# Side-chain replacements in a minibinder against a RidA family protein

The target was a RidA family protein from Euryarchaeota.

Target sequence: MTVVIHPKNMPDTVSRGYSQARIDKGHISISGMVGRVGEFKPVGADMTSQARQAFANIETILAEMDKNLSDISKVTSYLIEPRKHLQEYSDVWKEVFTEEPYPCHTLIGVHQLVQEAYLVEIDVEIASG

Starting binder sequence: MKNVKYDEEVKKEIIKAIKKLIKKTKEKAMKLVLKDFIKDLEKAKDDESFYNVLDTIRLNIENNFLNLYKKKDDADEEAQKLLDLLKKYLS

Predicted structure:
């Protein structure tokens, strides 16, 4: 059974042809998340503030499905200039994922994100039980 | 830009409200964001920076906390109080 999640007061993804989150037989997929407030306002200019906000946005979406960050199975992190920003991102990671079992993690550098101001975009999944 | 004037007493009032919300917030990443708001407010010393920080906090409460409103916990009530306070000064 497929359930689509579209939280109030978050950007409209359906009119653009994609879902904010899906549940497919217990497996949760969330569209990539940046450190935005409102539709596309970056919360700040630095990696630390953007990563914290991106995880908070993800946390909010997961709560709609009675899940939290500790339920995440896999994170894929897309960073601008990853070697420059890695330490700040890793510090936030340790603030967010504090207890075992930790999620699997792929961290990869990209040349651009959709808007120049964003330094990180975060993809999360929760595997079905 | 709205005509929001920097006001030290308003800043103190908003920081106090954020601290109450932090105490009620169980969500780990959102709690970190709330603590960052306090740091941002402490750095904001002119009309433009003060407005920008207040508007950023307002958007965050609307996007994140009010999406959780149907859970009916104390954090949702504190978030609504903070939102009302922010709207008063951003108007």
């Amino acid at each position: 059974m497929t359930v689509v999640i579209h939280p109030k007061n978050m950007p409209d993804t359906v009119s653009r042809g994609y879902s904010q989150a899906r549940i497919d037989k217990g497996h949760i997929s969330i569209s990539g998340m940046v450190g935005r407030v409102g539709e596309f306002k970056p919360v700040g200019a630095d990696m630390t503030s953007q990563a914290r906000q991106a995880f908070a946005n993800i946390e909010t979406i997961l709560a709609e499905m009675d899940k939290n960050l500790s339920d995440i199975s896999k994170v894929t992190s897309y960073l601008i200039e990853p070697r420059k920003h890695l330490q700040e991102y890793s510090d936030v990671w340790k603030e967010v994922f504090t207890e075992e079992p930790y999620p699997c993690h792929t961290l990869i550098g990209v040349h651009q994100l959709v808007q120049e101001a964003y330094l990180v975009e975060i993809d999360v999944e929760i595997a079905s039980g | 830009m709205k005509n929001v004037k920097y006001d030290e007493e308003v800043k103190k009032e908003i920081i106090k409200a954020i601290k109450k919300l932090i105490k009620k917030t169980k969500e780990k990443a959102m709690k970190l964001v709330l603590k960052d708001f306090i740091k941002d407010l402490e750095k904001a010393k002119d009309d433009e920076s003060f407005y920008n920080v207040l508007d950023t906090i307002r958007l965050n409460i609307e996007n994140n906390f009010l999406n959780l409103y149907k859970k009916k916990d104390d954090a949702d009530e504190e978030a609504q109080k903070l939102l009302d306070l922010l709207k008063k000064y951003l108007s």

All structures and binding outcomes described here came from prediction, and none from measurement.

## E62R+K71A

Predicted affinity after E62R+K71A was greatly reduced relative to the starting design, the first reference. In the binder's third helix, Glu62 had made a backbone hydrogen bond to target Asn9, while Lys71 had no consistent partner. The mutant could not be placed reliably, so its contacts offered no explanation.

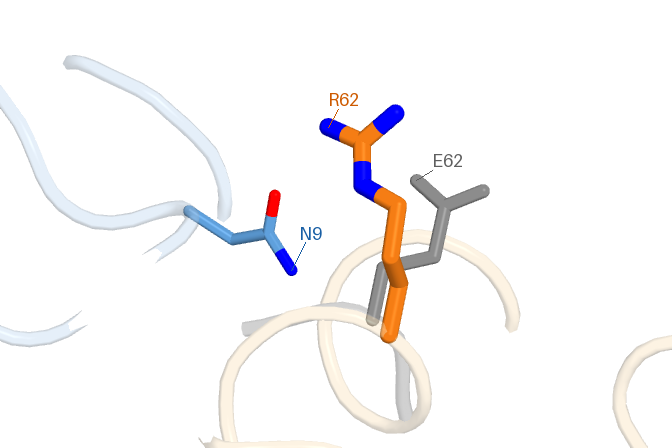
E62R near target Asn9, overlaid on the reference pose, with the old side chain gray, the new one orange and the target blue. Here and below, any dashes link polar atoms that lie close in one sampled model; a bond that most other predictions lack is treated as absent in the text.

## L32H+L59I

Following L32H+L59I, the modelled complex was far less stable. Binder Leu32, in the second helix, had rested against target Arg52 and Glu95, and binder Leu59, in the third, against target Val37. No dependable pose emerged; a polar ring or an altered branch point may have spoiled this packing.

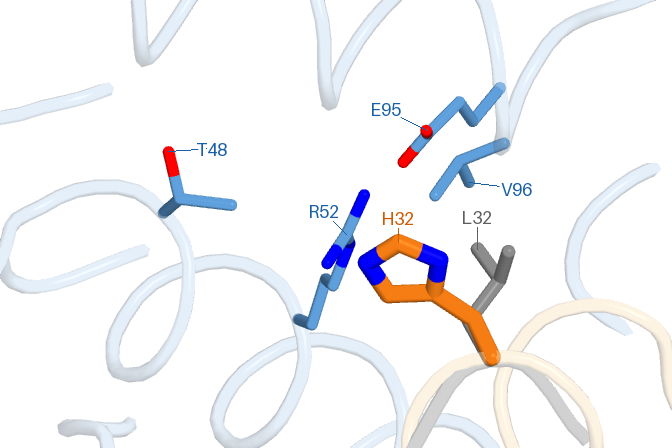
L32H overlaid on the reference pose, near target Arg52, Glu95 and Val96.

## D36W+N67Y

The D36W+N67Y mutant's predicted affinity decreased sharply, and its pose changed. Binder Trp36 reached target Arg52, Glu95 and Val96 but gave up the aspartate's salt bridge to Arg52. Binder Tyr67 lost the asparagine's hydrogen bond to the backbone of target Lys8. The new contacts apparently could not compensate.

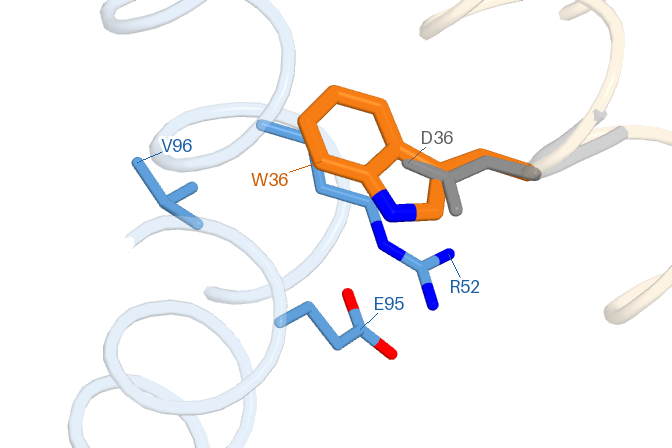
D36W near target Arg52, Glu95 and Val96, with the old binder overlaid on the new pose.

## D36T+N52D

For D36T+N52D, predicted affinity improved, and this mutant became the reference. On the binder's second helix, Thr36 traded the salt bridge with target Arg52 for a hydrogen bond and packed against target Ser49. On the third, Asp52 formed a salt bridge and a backbone hydrogen bond with target Lys41, which the asparagine had only grazed. Binder Lys39 also no longer crowded the like charge of target Arg52. Better charge matching may explain the gain, though neither replacement was tested alone.

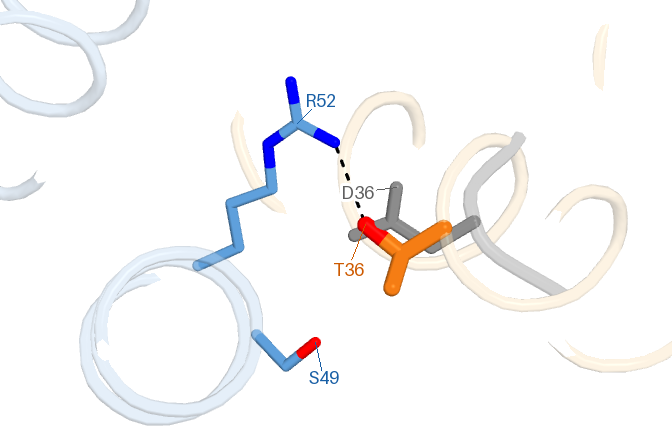
D36T beside target Ser49 and Arg52.

## L59I+N60Y

The L59I+N60Y form was predicted to grip the target less tightly. Binder Ile59 retained contact with target Val37 but not Gly38, and binder Tyr60 exchanged a hydrogen bond to target Gln53 for packing. Nearby, binder Asn63 lost both hydrogen bonds to the target backbone, suggesting that the new shapes disturbed their polar neighbours.

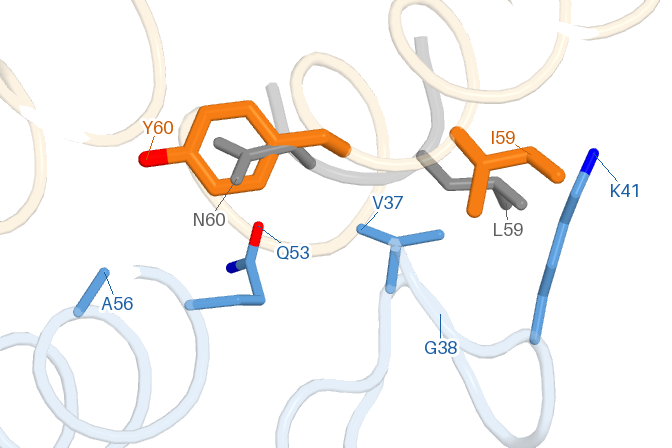
L59I+N60Y near target Val37, Gly38 and Gln53.

## A29G+E62A

Computed affinity after A29G+E62A was reduced. Binder Gly29, in the second helix, kept the backbone hydrogen bond to target Glu59 but lacked the methyl group that had fitted against target Phe55 and Ala56. Binder Ala62 lost the bond to target Asn9. Either loss could have mattered.

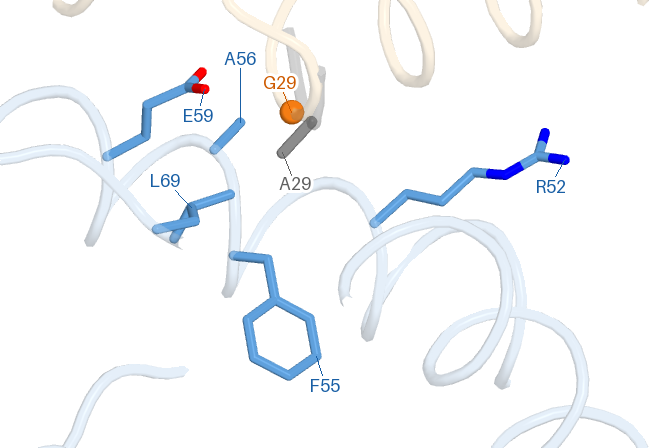
A29G facing target Phe55, Ala56 and Glu59.

## K28Y+N63L

Following K28Y+N63L, the predicted complex was much less stable. Binder Tyr28 engaged target Glu95 in place of the lysine's partners, Val96 and Thr98. Binder Leu63, having no side-chain amide, could not reproduce the asparagine's hydrogen bonds to the target backbone at Asn9 and Gly38. The salt bridge from binder Asp52 also disappeared.

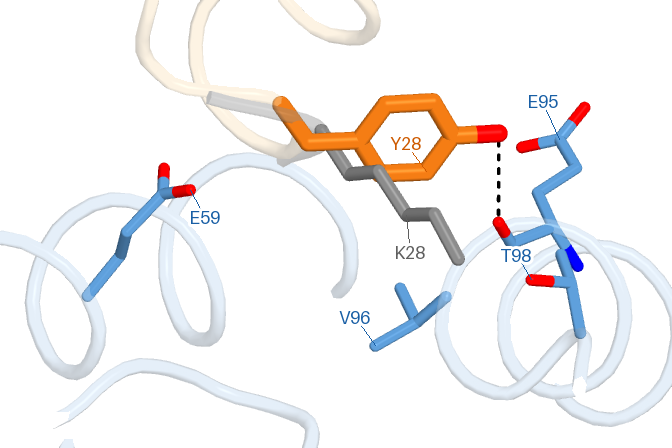
K28Y among target Glu59, Glu95, Val96 and Thr98.

## A29H+M30L

The A29H+M30L mutant's computed affinity decreased steeply. Binder His29 met target Glu59 and Leu69 instead of Phe55 and Ala56, and binder Leu30 lost the methionine's packing against Ala56. The backbone hydrogen bonds from binder residues 28 to 30 to target Glu59 all vanished, perhaps because the larger ring displaced this segment.

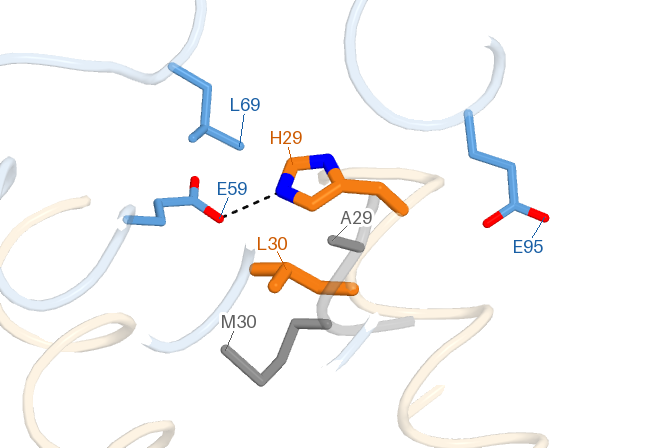
A29H+M30L near target Glu59 and Leu69, with the old binder overlaid on the new pose.

## A29M+L32M

For A29M+L32M, predicted affinity declined greatly. Binder Met29 kept the alanine's contacts and extended to target Arg52 and Val96, while binder Met32 kept the leucine's partners. Elsewhere, binder Asp52 and Asn63 each lost a hydrogen bond. The extra bulk may have added local contact at the expense of overall fit.

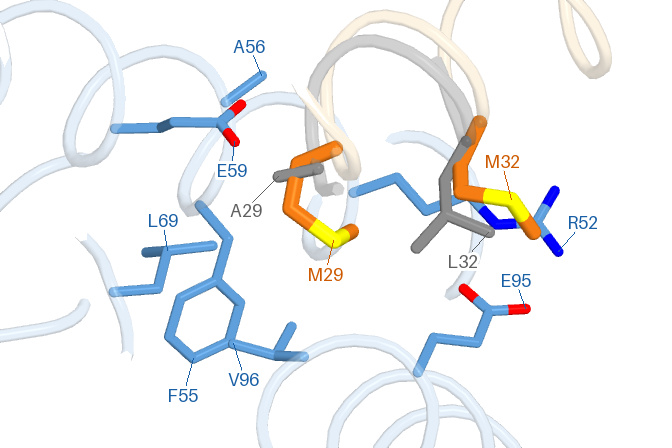
A29M+L32M against target Arg52, Phe55, Ala56 and Glu95.

## A29K+M30G

The A29K+M30G form was expected to hold the target far less tightly, and it had no reliable pose. Lysine brought a long, charged chain to where binder Ala29 had met target Phe55 and Ala56. Glycine removed the side chain of binder Met30 and may also have loosened the helix.

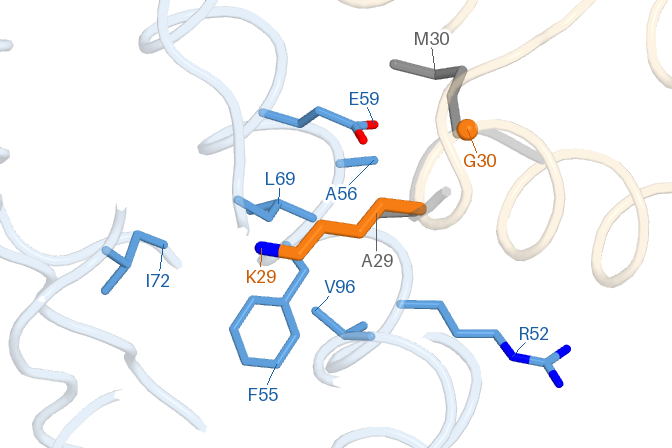
A29K+M30G overlaid on the reference pose, near target Phe55, Ala56 and Glu59.

## A29Y+M30Y

Modelled affinity after A29Y+M30Y was severely reduced, and the binder's placement was uncertain. Two aromatic rings plausibly needed more room than was available where the binder's backbone approached target Glu59.

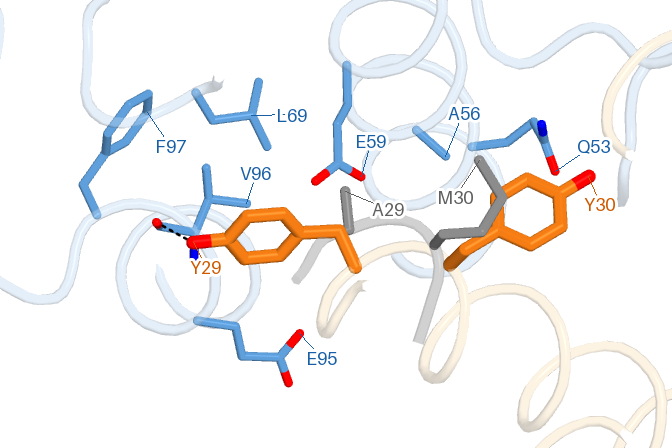
A29Y+M30Y near target Ala56, Glu59 and Val96.

## L32Q+D55R

Following L32Q+D55R, the computed complex was far less stable, with no well-defined arrangement. Binder Asp55 had formed a salt bridge with target Lys41, so arginine probably turned attraction into repulsion. Glutamine also made the binder's packing site at position 32 polar.

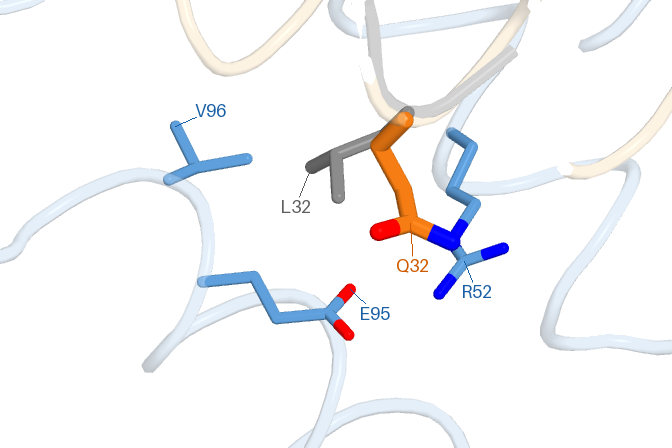
L32Q overlaid on the reference pose, beside target Arg52, Glu95 and Val96.

## L32I+N60S

The L32I+N60S mutant's predicted affinity was roughly maintained, and the reference stood. Binder Ile32 lay against target Arg52 and Glu95 as leucine had, consistent with their similar size and hydrophobicity. Binder Ser60 lost the hydrogen bond to target Gln53, but binder Asn64 gained one, possibly offsetting the loss.

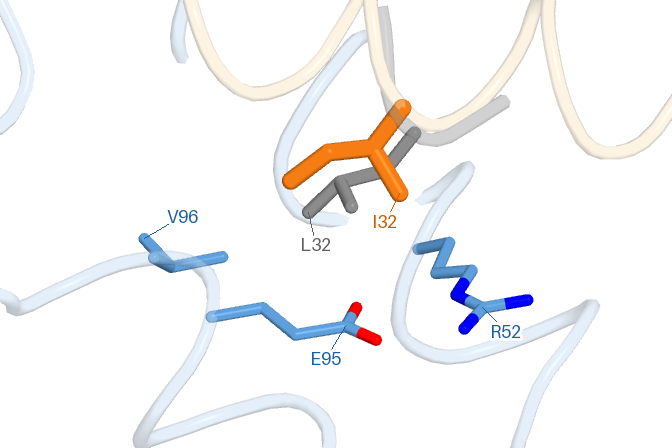
L32I beside target Arg52, Glu95 and Val96.

## A29W+N64D

For A29W+N64D, expected affinity declined sharply, and no trustworthy pose was found. Tryptophan probably overfilled the space occupied by binder Ala29. Aspartate also removed the donor group of binder Asn64, which had hydrogen-bonded to target Asn57 and Thr60.

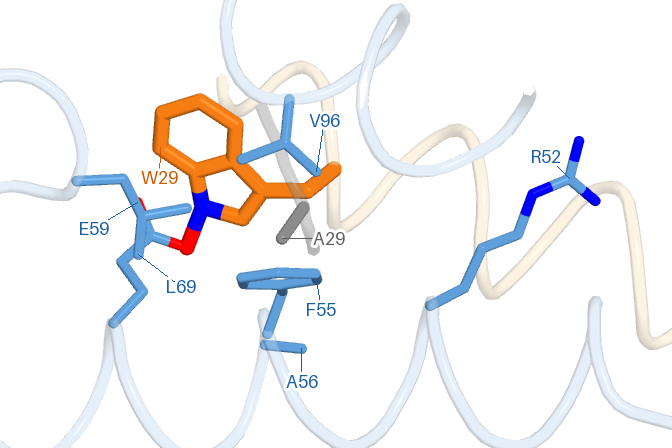
A29W near target Phe55, Ala56 and Glu59.

## M30H+N60S

The M30H+N60S form was predicted to grip the target more tightly and became the reference. Binder His30 preserved the methionine's packing against target Ala56 and its backbone bond to Glu59, while adding packing and hydrogen bonds to target Glu59 and Thr60. Binder Ser60 kept the bond to target Gln53, which binder Asn64 now also reached.

An imidazole ring can both donate and accept hydrogen bonds, which may suit this polar patch. Since N60S had brought no gain alongside L32I, histidine seemed the likelier contributor, although it was never tested alone.

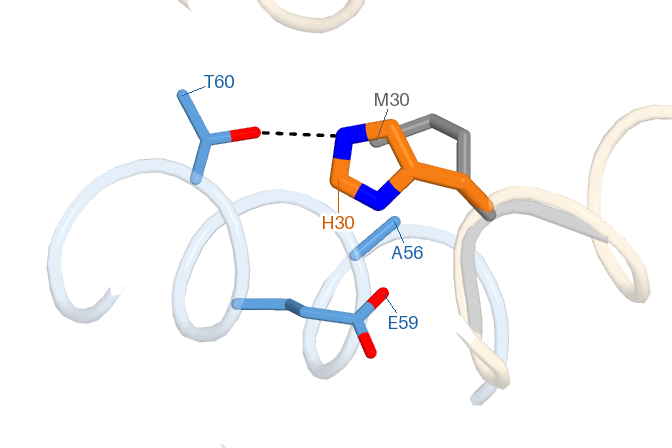
M30H against target Ala56, Glu59 and Thr60.

## L32E+E62S

Predicted affinity after L32E+E62S was greatly reduced, and the pose was unresolved. Binder Glu32 would have put a negative charge near target Glu95, where leucine had supplied nonpolar packing. The effect of binder Ser62, near target Asn9, could not be separated from this.

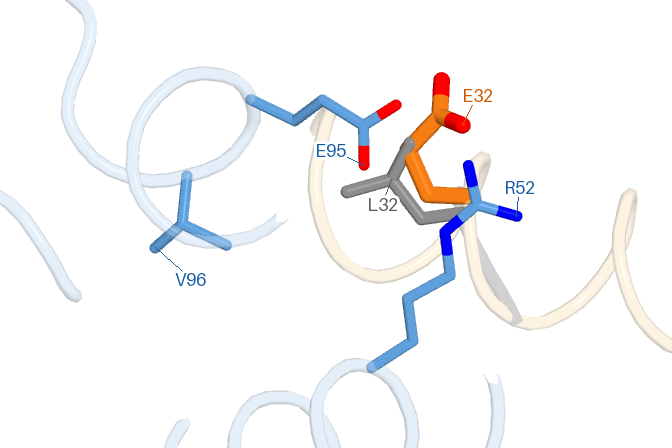
L32E overlaid on the reference pose, near target Arg52, Glu95 and Val96.

## K28M+L32R

Following K28M+L32R, the modelled complex was much less stable. Binder Arg32 gained a salt bridge to target Glu95 but sat close to the positive charge of target Arg52. Binder Met28 lost the lysine's packing and its hydrogen bonds to target Glu59 and Thr98. These costs apparently outweighed the new ion pair.

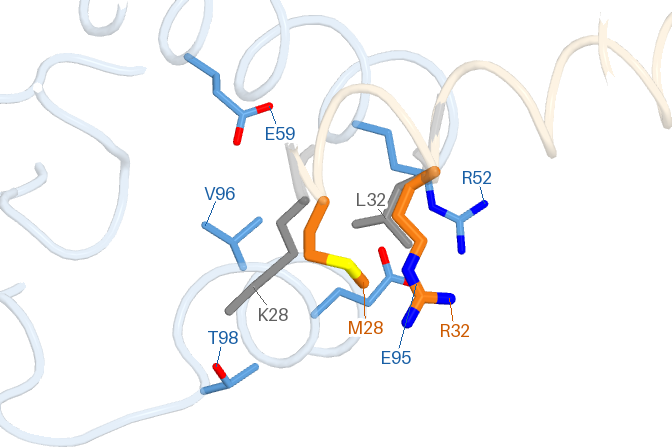
K28M+L32R among target Arg52, Glu59, Glu95 and Thr98.

## T36A+L59A

The T36A+L59A mutant's computed affinity decreased. Binder Ala36 lost the threonine's packing against target Ser49 and its hydrogen bond to Arg52, while binder Ala59 reached target Val37 but not Gly38. Binder Asn63 also lost both bonds to the target backbone. The shorter side chains probably left the interface less well supported.

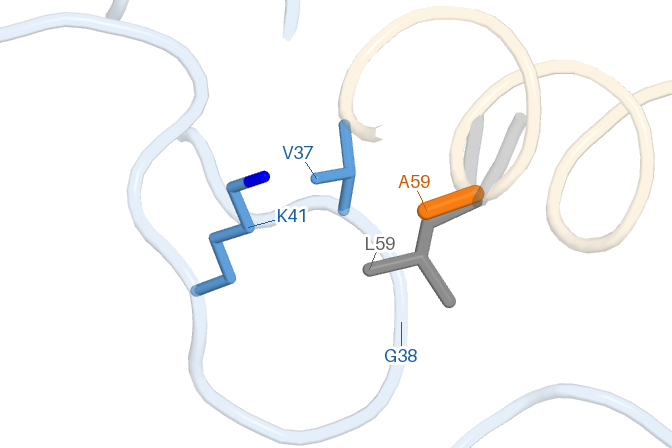
L59A near target Val37, Gly38 and Lys41.

## E27M+N64D

For E27M+N64D, predicted affinity held about steady, and the reference was kept. Met27, in a binder loop, lay against target Glu59 as glutamate had. Binder Asp64 retained a hydrogen bond to target Thr60 but lost those to Gln53, Ala56 and Asn57. Removing a negative charge near target Glu59 may have compensated, but the contacts did not settle this.

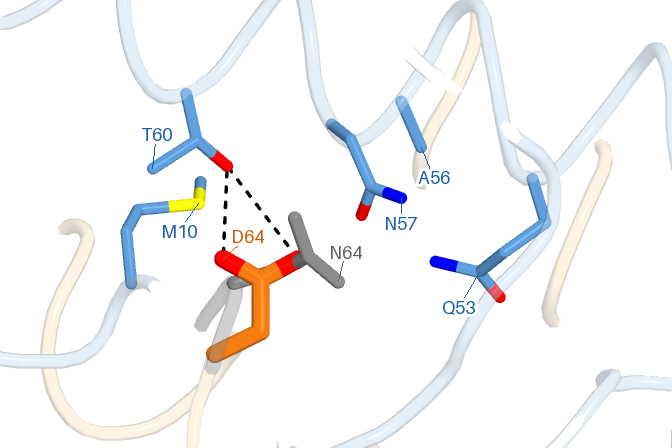
N64D near target Gln53, Asn57 and Thr60.

## The final design

The best design combined D36T+N52D with M30H+N60S and was predicted to bind better than the starting binder.

Final binder sequence: MKNVKYDEEVKKEIIKAIKKLIKKTKEKAHKLVLKTFIKDLEKAKDDESFYDVLDTIRLSIENNFLNLYKKKDDADEEAQKLLDLLKKYLS

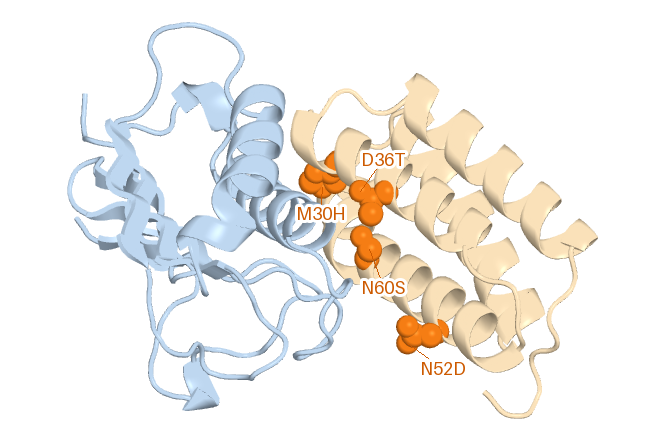
The final complex, with the target pale blue, the binder pale orange and the side chains that differ from the start as orange spheres.

## What the target favored

Because replacements came in pairs, preferences at single positions remained inferences. On the binder's second helix, the predictions favored Lys28, Ala29 and His30, with their backbone bonded to target Glu59. Position 29 appeared to need a methyl group: the glycine mutant fared worse, and every mutant with a larger residue far worse. Position 30 suited a ring able to form hydrogen bonds, position 32 a branched aliphatic leucine or isoleucine, and position 36 a small polar threonine.

On the binder's third helix, the predictions favored aspartates at 52 and 55 around target Lys41, and leucine at 59 against target Val37 and Gly38. Compact polar residues completed the interface, with binder Ser60 bonded to target Gln53, binder Asn63 to the target's loop backbones, and position 64 tolerating aspartate in one pairing. The predictions weighed against bulk at binder positions 29, 36 and 60, polarity or charge at 32, a positive charge at 55, and loss of the amide at 63.